Client: Which surface of the target does this binder cover?

Consultant: A largely polar patch on the UPF0235 protein C7457_0138 from Thermovibrio. It includes a cluster of acidic side chains and a proline leading into a helix that carries a lysine and serines.

Client: The target sequence is: MLQVRRRKEGIEIEVKLQPKASRNRVEKVEAGRLKVKVTVPPEGGKANKALIELLSKELKVPKSSISIVSGQTSRVKRVLIEDIDFAYLQKKLGVEVEEIS

The starting minibinder, 68 residues long, is: SILAELRRARSVVEREKEEVSEARRLARENPDKFGFLEPELIEARRSINRAKDELDDMIEATEEAEAQ

Here is the predicted structure of the unmutated complex.
């Protein structure tokens, strides 16, 4: 189950980002985190930009609704998605969620 | 310049987002009286985020065009 946190602005998830993959893809949930692959290299914020663009497409929300709130230089990132609820997240990602504190 | 005007427009949109976010905070502080506003303020913020995305895209395209 994807572990999610409720925030004032929306929902926060943990993402494990794998850069330099063969294709951009939202993968499965592993250890409570969303595994995401992107084709671009990690440096210069390229992987972070690609992550936001891919999530924006998958969730059908604006890129500006998505921010990386911690882990800017880490493969494990905390990502805030504004103005969605848990049911929307489950529907769009095809995953079950578990709220944590 | 066109780039300068687009950047100014983006700053206006960013300030607009701050205003809507503050209005939402105030509505949540008095939910009996103003809670009815929250769904509309959320939708307004989403619309503002879409506008910001469009401006960011236009700025990026203009920067690339001017570099050629």
């Amino acid at each position: 189950m994807l572990q999610v946190r409720r925030r004032k602005e929306g929902i926060e998830i943990e993402v494990k980002l794998q850069p330099k993959a063969s294709r951009n893809r939202v993968e499965k949930v592993e250890a409570g985190r969303l595994k995401v692959k992107v084709t671009v290299p990690p440096e210069g914020g390229k992987a972070n930009k690609a992550l936001i663009e891919l999530l924006s497409k998958e969730l059908k929300v604006p890129k500006s609704s998505i921010s990386i709130v911690s882990g800017q230089t880490s493969r494990v990132k905390r990502v805030l998605i504004e103005d969605i609820d848990f049911a929307y997240l489950q529907k769009k990602l095809g995953v079950e969620v578990e709220e944590i504190s | 310049s066109i780039l300068a005007e687009l950047r100014r427009a983006r700053s206006v949109v960013e300030r607009e987002k701050e205003e809507v976010s503050e209005a939402r905070r105030l509505a949540r502080e008095n939910p009996d009286k103003f809670g009815f506003l929250e769904p509309e303020l959320i939708e307004a913020r989403r619309s503002i985020n879409r506008a910001k995305d469009e401006l960011d895209d236009m700025i990026e395209a203009t920067e690339e065009a001017e570099a050629q």

How do they meet?

Consultant: The structures and binding effects here are all computed, and none is measured. On the binder's first helix, Lys17 and Arg24 form salt bridges with target Glu82 and Asp83 respectively, and Arg28 hydrogen bonds to the backbone of target Lys8. On its second helix, Ile42, Arg45 and Arg46 gather around target Asp83. Binder Asn49, Arg50, Lys52 and Asp53 cover the target from Pro62 to Ser65, while binder Asp57 and Glu60 pair with target Lys63 and Lys49.

Each design is compared with the reference, the best design so far.

Client: With A44K, would the binder hold the target more firmly?

Consultant: Yes, the prediction is a firmer hold, and this becomes the reference. Neither alanine nor lysine at this second-helix position keeps a contact with the target. Elsewhere, binder Arg28 settles against target Lys8, and binder Arg45 gains a hydrogen bond to the backbone of target Glu9, so the benefit may be indirect.

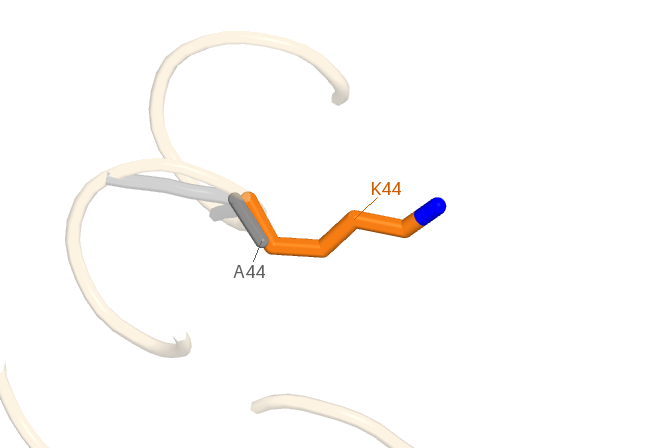
A44K, with no target residue near enough to draw; close-ups show the old side chain in gray, the new in orange and target residues in blue. In every panel, a dashed line is a polar contact in that particular model; the text goes by what most predictions agree on, which may be fewer bonds.

Client: Does K52L compromise recognition of the target?

Consultant: No, predicted recognition is about the same, so the reference stays. Lysine and leucine both rest against target Ser64 from the second helix, which suggests that this contact needs no positive charge.

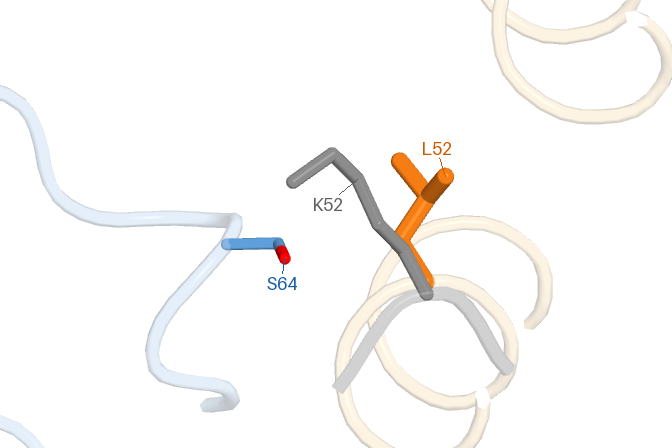
K52L beside target Ser64.

Client: Is N49S expected to enhance or reduce affinity?

Consultant: It is expected to reduce it greatly, and is not kept. Binder Asn49 lies against target Pro62 and Ser64 and hydrogen bonds to Ser65 and Glu82. Serine retains only the Pro62 contact, and binder Arg45 loses a salt bridge to target Glu82. Serine is probably too short to link these parts of the target as the asparagine amide does.

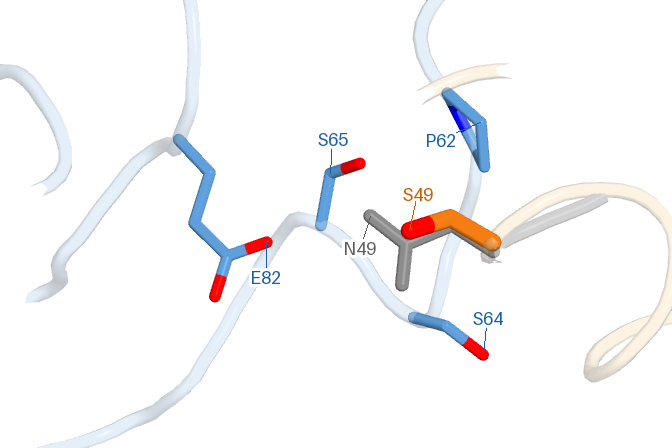
N49S with target Pro62, Ser64, Ser65 and Glu82.

Client: Is binding worse or better with R28K+R45D?

Consultant: Far worse, by prediction, and both mutations are dropped. In the reference, binder Arg28 engages target Lys8, while binder Arg45 bonds to the target's Glu9 backbone and pairs with Glu82 and Asp83. The variant cannot be placed reliably, so its contacts are unknown. Aspartate would plausibly be repelled by those acids, but this design does not separate the mutations.

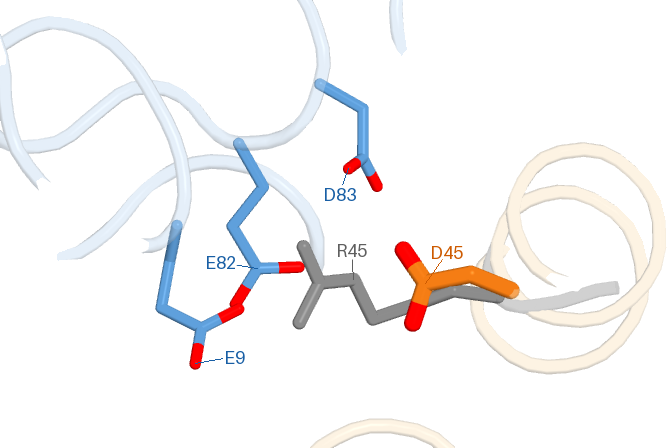
R45D laid onto the earlier design's pose, with target Glu9, Glu82 and Asp83.

Client: Does S21T+D56N make the binder stick better?

Consultant: Yes, modelled binding improves, and both join A44K in the reference. On the binder's first helix, Ser21 has no lasting contact, whereas Thr21 grazes target Glu9. On the second, position 56 only brushes target Ser64 with either side chain. Binder Arg24 gains a salt bridge to target Glu9, while binder Lys17 and Arg45 lose hydrogen bonds to the target backbone at Ser64 and Glu9. The new bridge may help, but neither mutation can be credited alone.

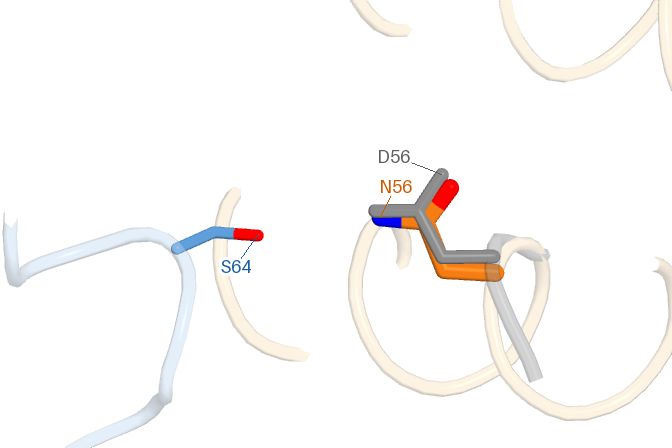
D56N beside target Ser64.

Client: Is the effect of R45Y on affinity positive, negative or null?

Consultant: Strongly negative in the predictions, so the arginine stays. Binder Arg45 now forms salt bridges with target Glu9, Glu82 and Asp83, and with tyrosine no dependable arrangement emerges. A neutral ring presumably cannot replace a positive charge among these carboxylates.

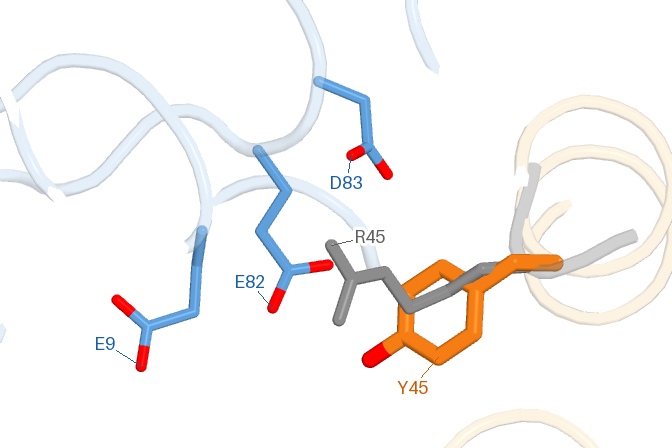
R45Y with target Glu9, Glu82 and Asp83.

Client: Would R28Q+N49W+K52S give a firmer hold?

Consultant: No, a much weaker one is predicted, and the reference stands. The original binder residues reach the target's Lys8 backbone from position 28, its Pro62, Ser64, Ser65 and Glu82 from 49, and its Ser64 from 52. How the variant sits is uncertain. Tryptophan may be too bulky for the asparagine's place, though the other mutations could contribute.

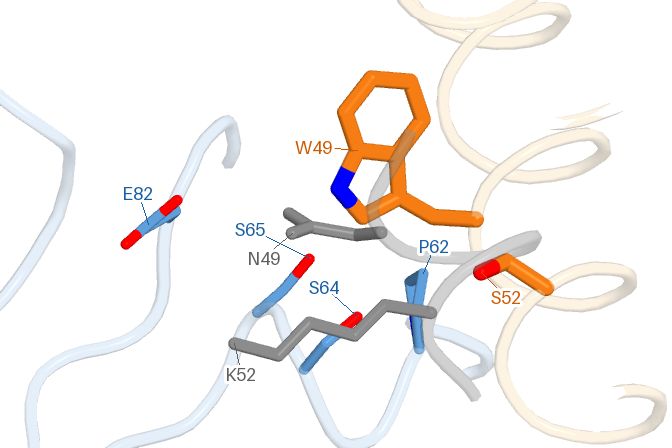
N49W+K52S with target Pro62, Ser64, Ser65 and Glu82.

Client: Does N49Y compromise recognition?

Consultant: Yes, predicted recognition suffers badly, and Asn49 is retained. Tyrosine still touches target Pro62, Ser64, Ser65 and Glu82 and hydrogen bonds to Glu82, but the bond to Ser65 is gone. Binder Lys17 also loses its salt bridge to target Glu82, and binder Arg45 its close fit against target Glu9. The large ring seems to disturb its neighbours despite making contacts of its own.

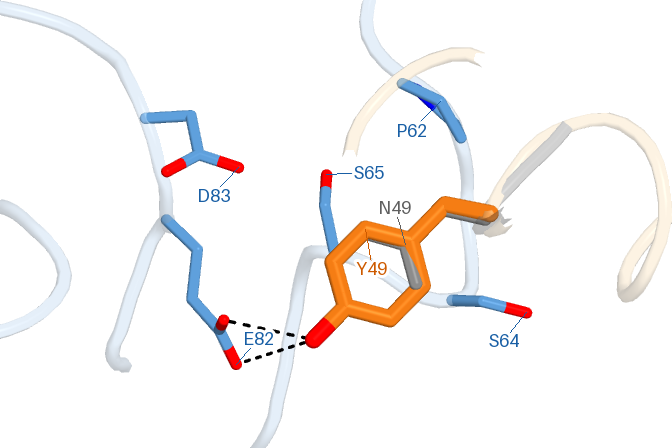
N49Y with target Pro62, Ser64, Ser65, Glu82 and Asp83.

Client: Should I expect R28H+R46S to enhance or reduce affinity?

Consultant: Neither is expected, so the reference is unchanged. Binder position 28 gives up its hydrogen bond to the target's Lys8 backbone. Position 46 loses its packing and backbone hydrogen bond at target Asp83, and only skims Pro62. Other contacts shift too: binder Arg24 leaves target Asp83 and picks up the Lys8 backbone, binder Lys17 regains the target's Ser64 backbone, and binder Asn49 touches target Ser65 without bonding to it. The gains may offset the losses, and neither replaced arginine appears essential.

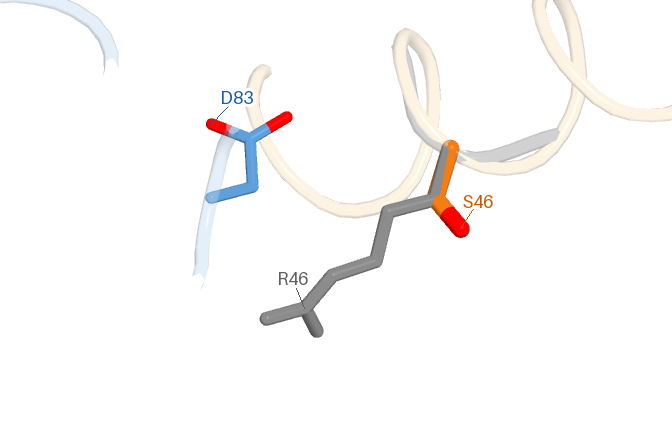
R46S beside target Asp83.

Client: With R45H+D53S, is binding worse or better?

Consultant: Much worse, as computed, and neither is carried forward. Binder Arg45 pairs with the acidic cluster, while binder Asp53 sits against target Pro62 and Lys63 and hydrogen bonds to the Lys63 and Ser64 backbone and the Ser64 side chain. A carboxylate suits such a helix start, where backbone NH groups are exposed. The variant has no trustworthy placement, and either mutation or both could be responsible.

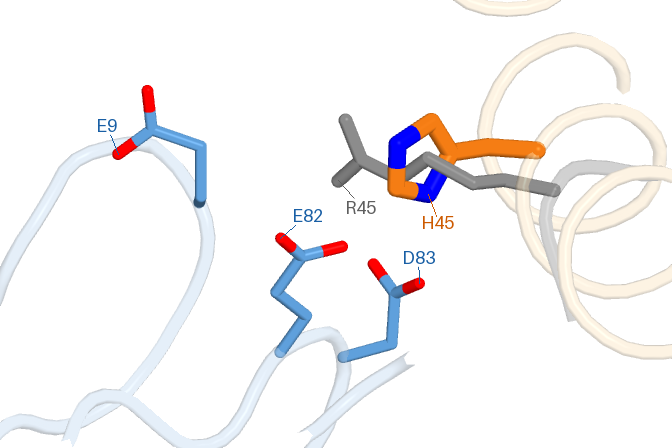
R45H with target Glu9, Glu82 and Asp83.

Client: Does the binder stick better with R45F?

Consultant: No, predicted binding is far worse, and the mutation is set aside. Phenylalanine cannot form the arginine's salt bridges to target Glu9, Glu82 and Asp83, and the complex is too uncertain to describe. As with tyrosine, bulk appears to be no substitute for charge.

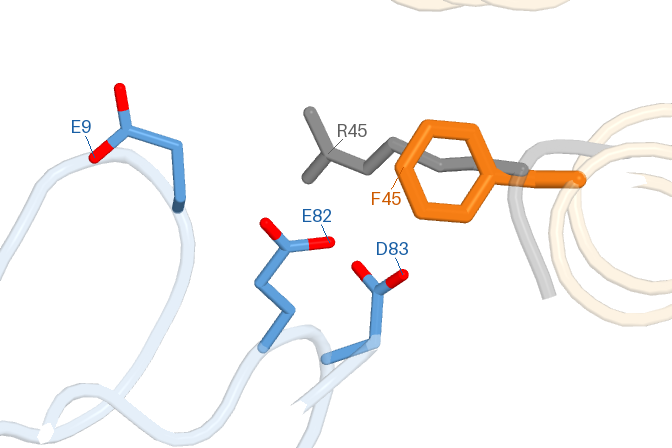
R45F with target Glu9, Glu82 and Asp83.

Client: Is R45Q positive, negative or null for affinity?

Consultant: Negative, by a large predicted margin, so Arg45 remains. Glutamine hydrogen bonds to target Glu82, but the arginine's salt bridges are gone, as is the one between binder Arg24 and target Glu9. Even a polar side chain falls short, which again points to a need for positive charge.

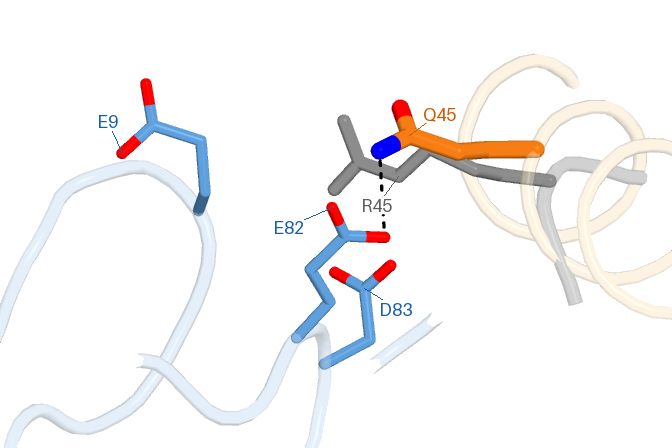
R45Q with target Glu9, Glu82 and Asp83.

Client: Would the binder hold on more firmly with R46H+R50L+K52L?

Consultant: Yes, more firmly according to the predictions, and all three enter the reference. Binder position 46 moves from target Asp83 to lie against Pro62. The leucines keep their predecessors' contacts, position 50 with target Pro62 and 52 with target Ser64. Binder Lys17 and Arg45 regain hydrogen bonds to the target backbone at Ser64 and Glu9, while binder Asn49 trades its bond to target Ser65 for simple contact.

Histidine and leucine may suit the nonpolar proline ring better than arginines do. K52L alone makes little difference in an earlier reference, but each mutation's share here is unresolved.

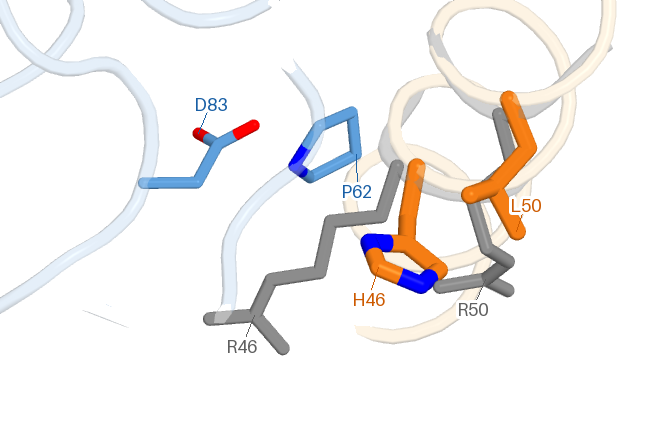
R46H+R50L with target Pro62 and Asp83.

Client: Is recognition compromised by H46K?

Consultant: Yes, it is predicted to weaken, so His46 stays. Lysine leaves target Pro62 and leans on Asp83 without forming a salt bridge. At this position, covering the proline seems more useful than bringing another positive charge toward the acids.

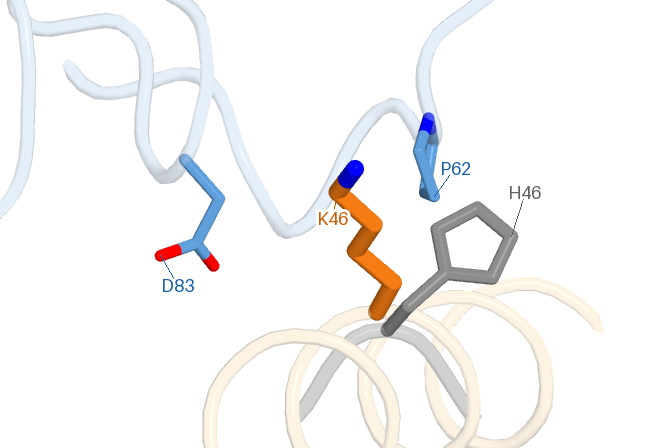
H46K with target Pro62 and Asp83.

Client: Is K17I expected to be affinity-enhancing or affinity-reducing?

Consultant: It is expected to be sharply reducing, and is not adopted. Binder Lys17 ties target Glu82, through a salt bridge, to the Ser64 backbone, through a hydrogen bond. No reliable binding mode is found with isoleucine, whose shorter, nonpolar side chain can make neither interaction. That likely explains the loss.

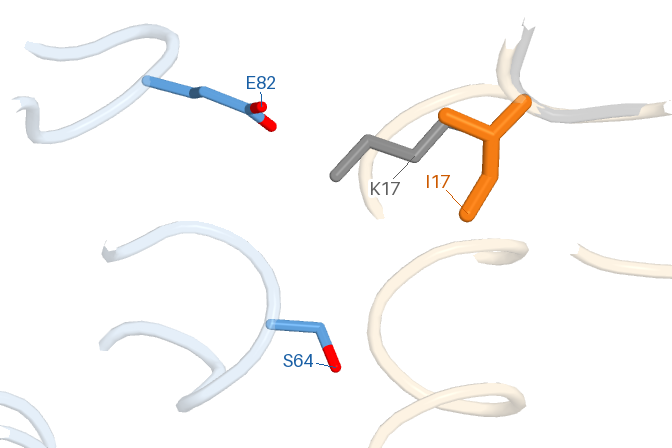
K17I laid onto the earlier design's pose, with target Ser64 and Glu82.

Client: Is binding worse or better with I2L+E5R?

Consultant: Neither; modelled binding is essentially unchanged, and the reference stays. Both positions lie early in the binder's first helix and make no persistent contact with the target before or after.

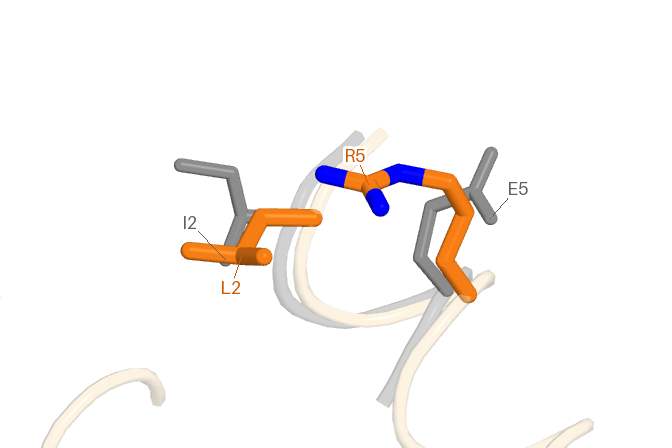
I2L+E5R, with no target residue near enough to draw.

Client: Which design is best overall?

Consultant: The one carrying S21T+A44K+R46H+R50L+K52L+D56N. It is predicted to bind far better than the start, with a confidently modelled interface.

Its sequence is: SILAELRRARSVVEREKEEVTEARRLARENPDKFGFLEPELIEKRHSINLALDELNDMIEATEEAEAQ

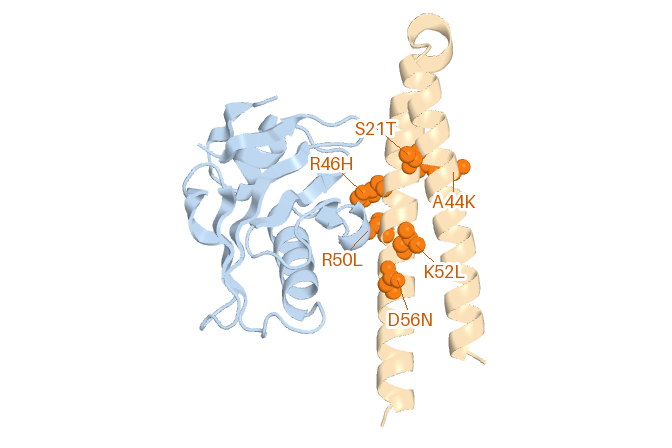
The whole final complex, with the target in pale blue, the binder in pale orange and side chains that differ from the start as orange spheres.

Client: What does this target want from a binder?

Consultant: The predictions favor long, positive side chains facing target Glu9, Glu82 and Asp83, above all binder Arg45 and Lys17, supported by Arg24. At binder position 49 they favor asparagine, a compact amide that reaches target Glu82 while fitting against Pro62, Ser64 and Ser65. Around target Pro62 and Ser64, they favor binder His46, Leu50 and Leu52 as a set.

Binder Asp53 caps the target helix and looks worth keeping, although it is never changed alone. Binder Ile42 against target Asp83, and binder Asp57 and Glu60 opposite the target's lysines, also belong to the interface, but their importance is untested. Binder Arg28 seems more dispensable, and positions with little direct contact can still bring gains.

The predictions argue against neutral or acidic residues at binder position 45, a nonpolar one at 17, a smaller or bulky aromatic one at 49, and lysine in place of His46.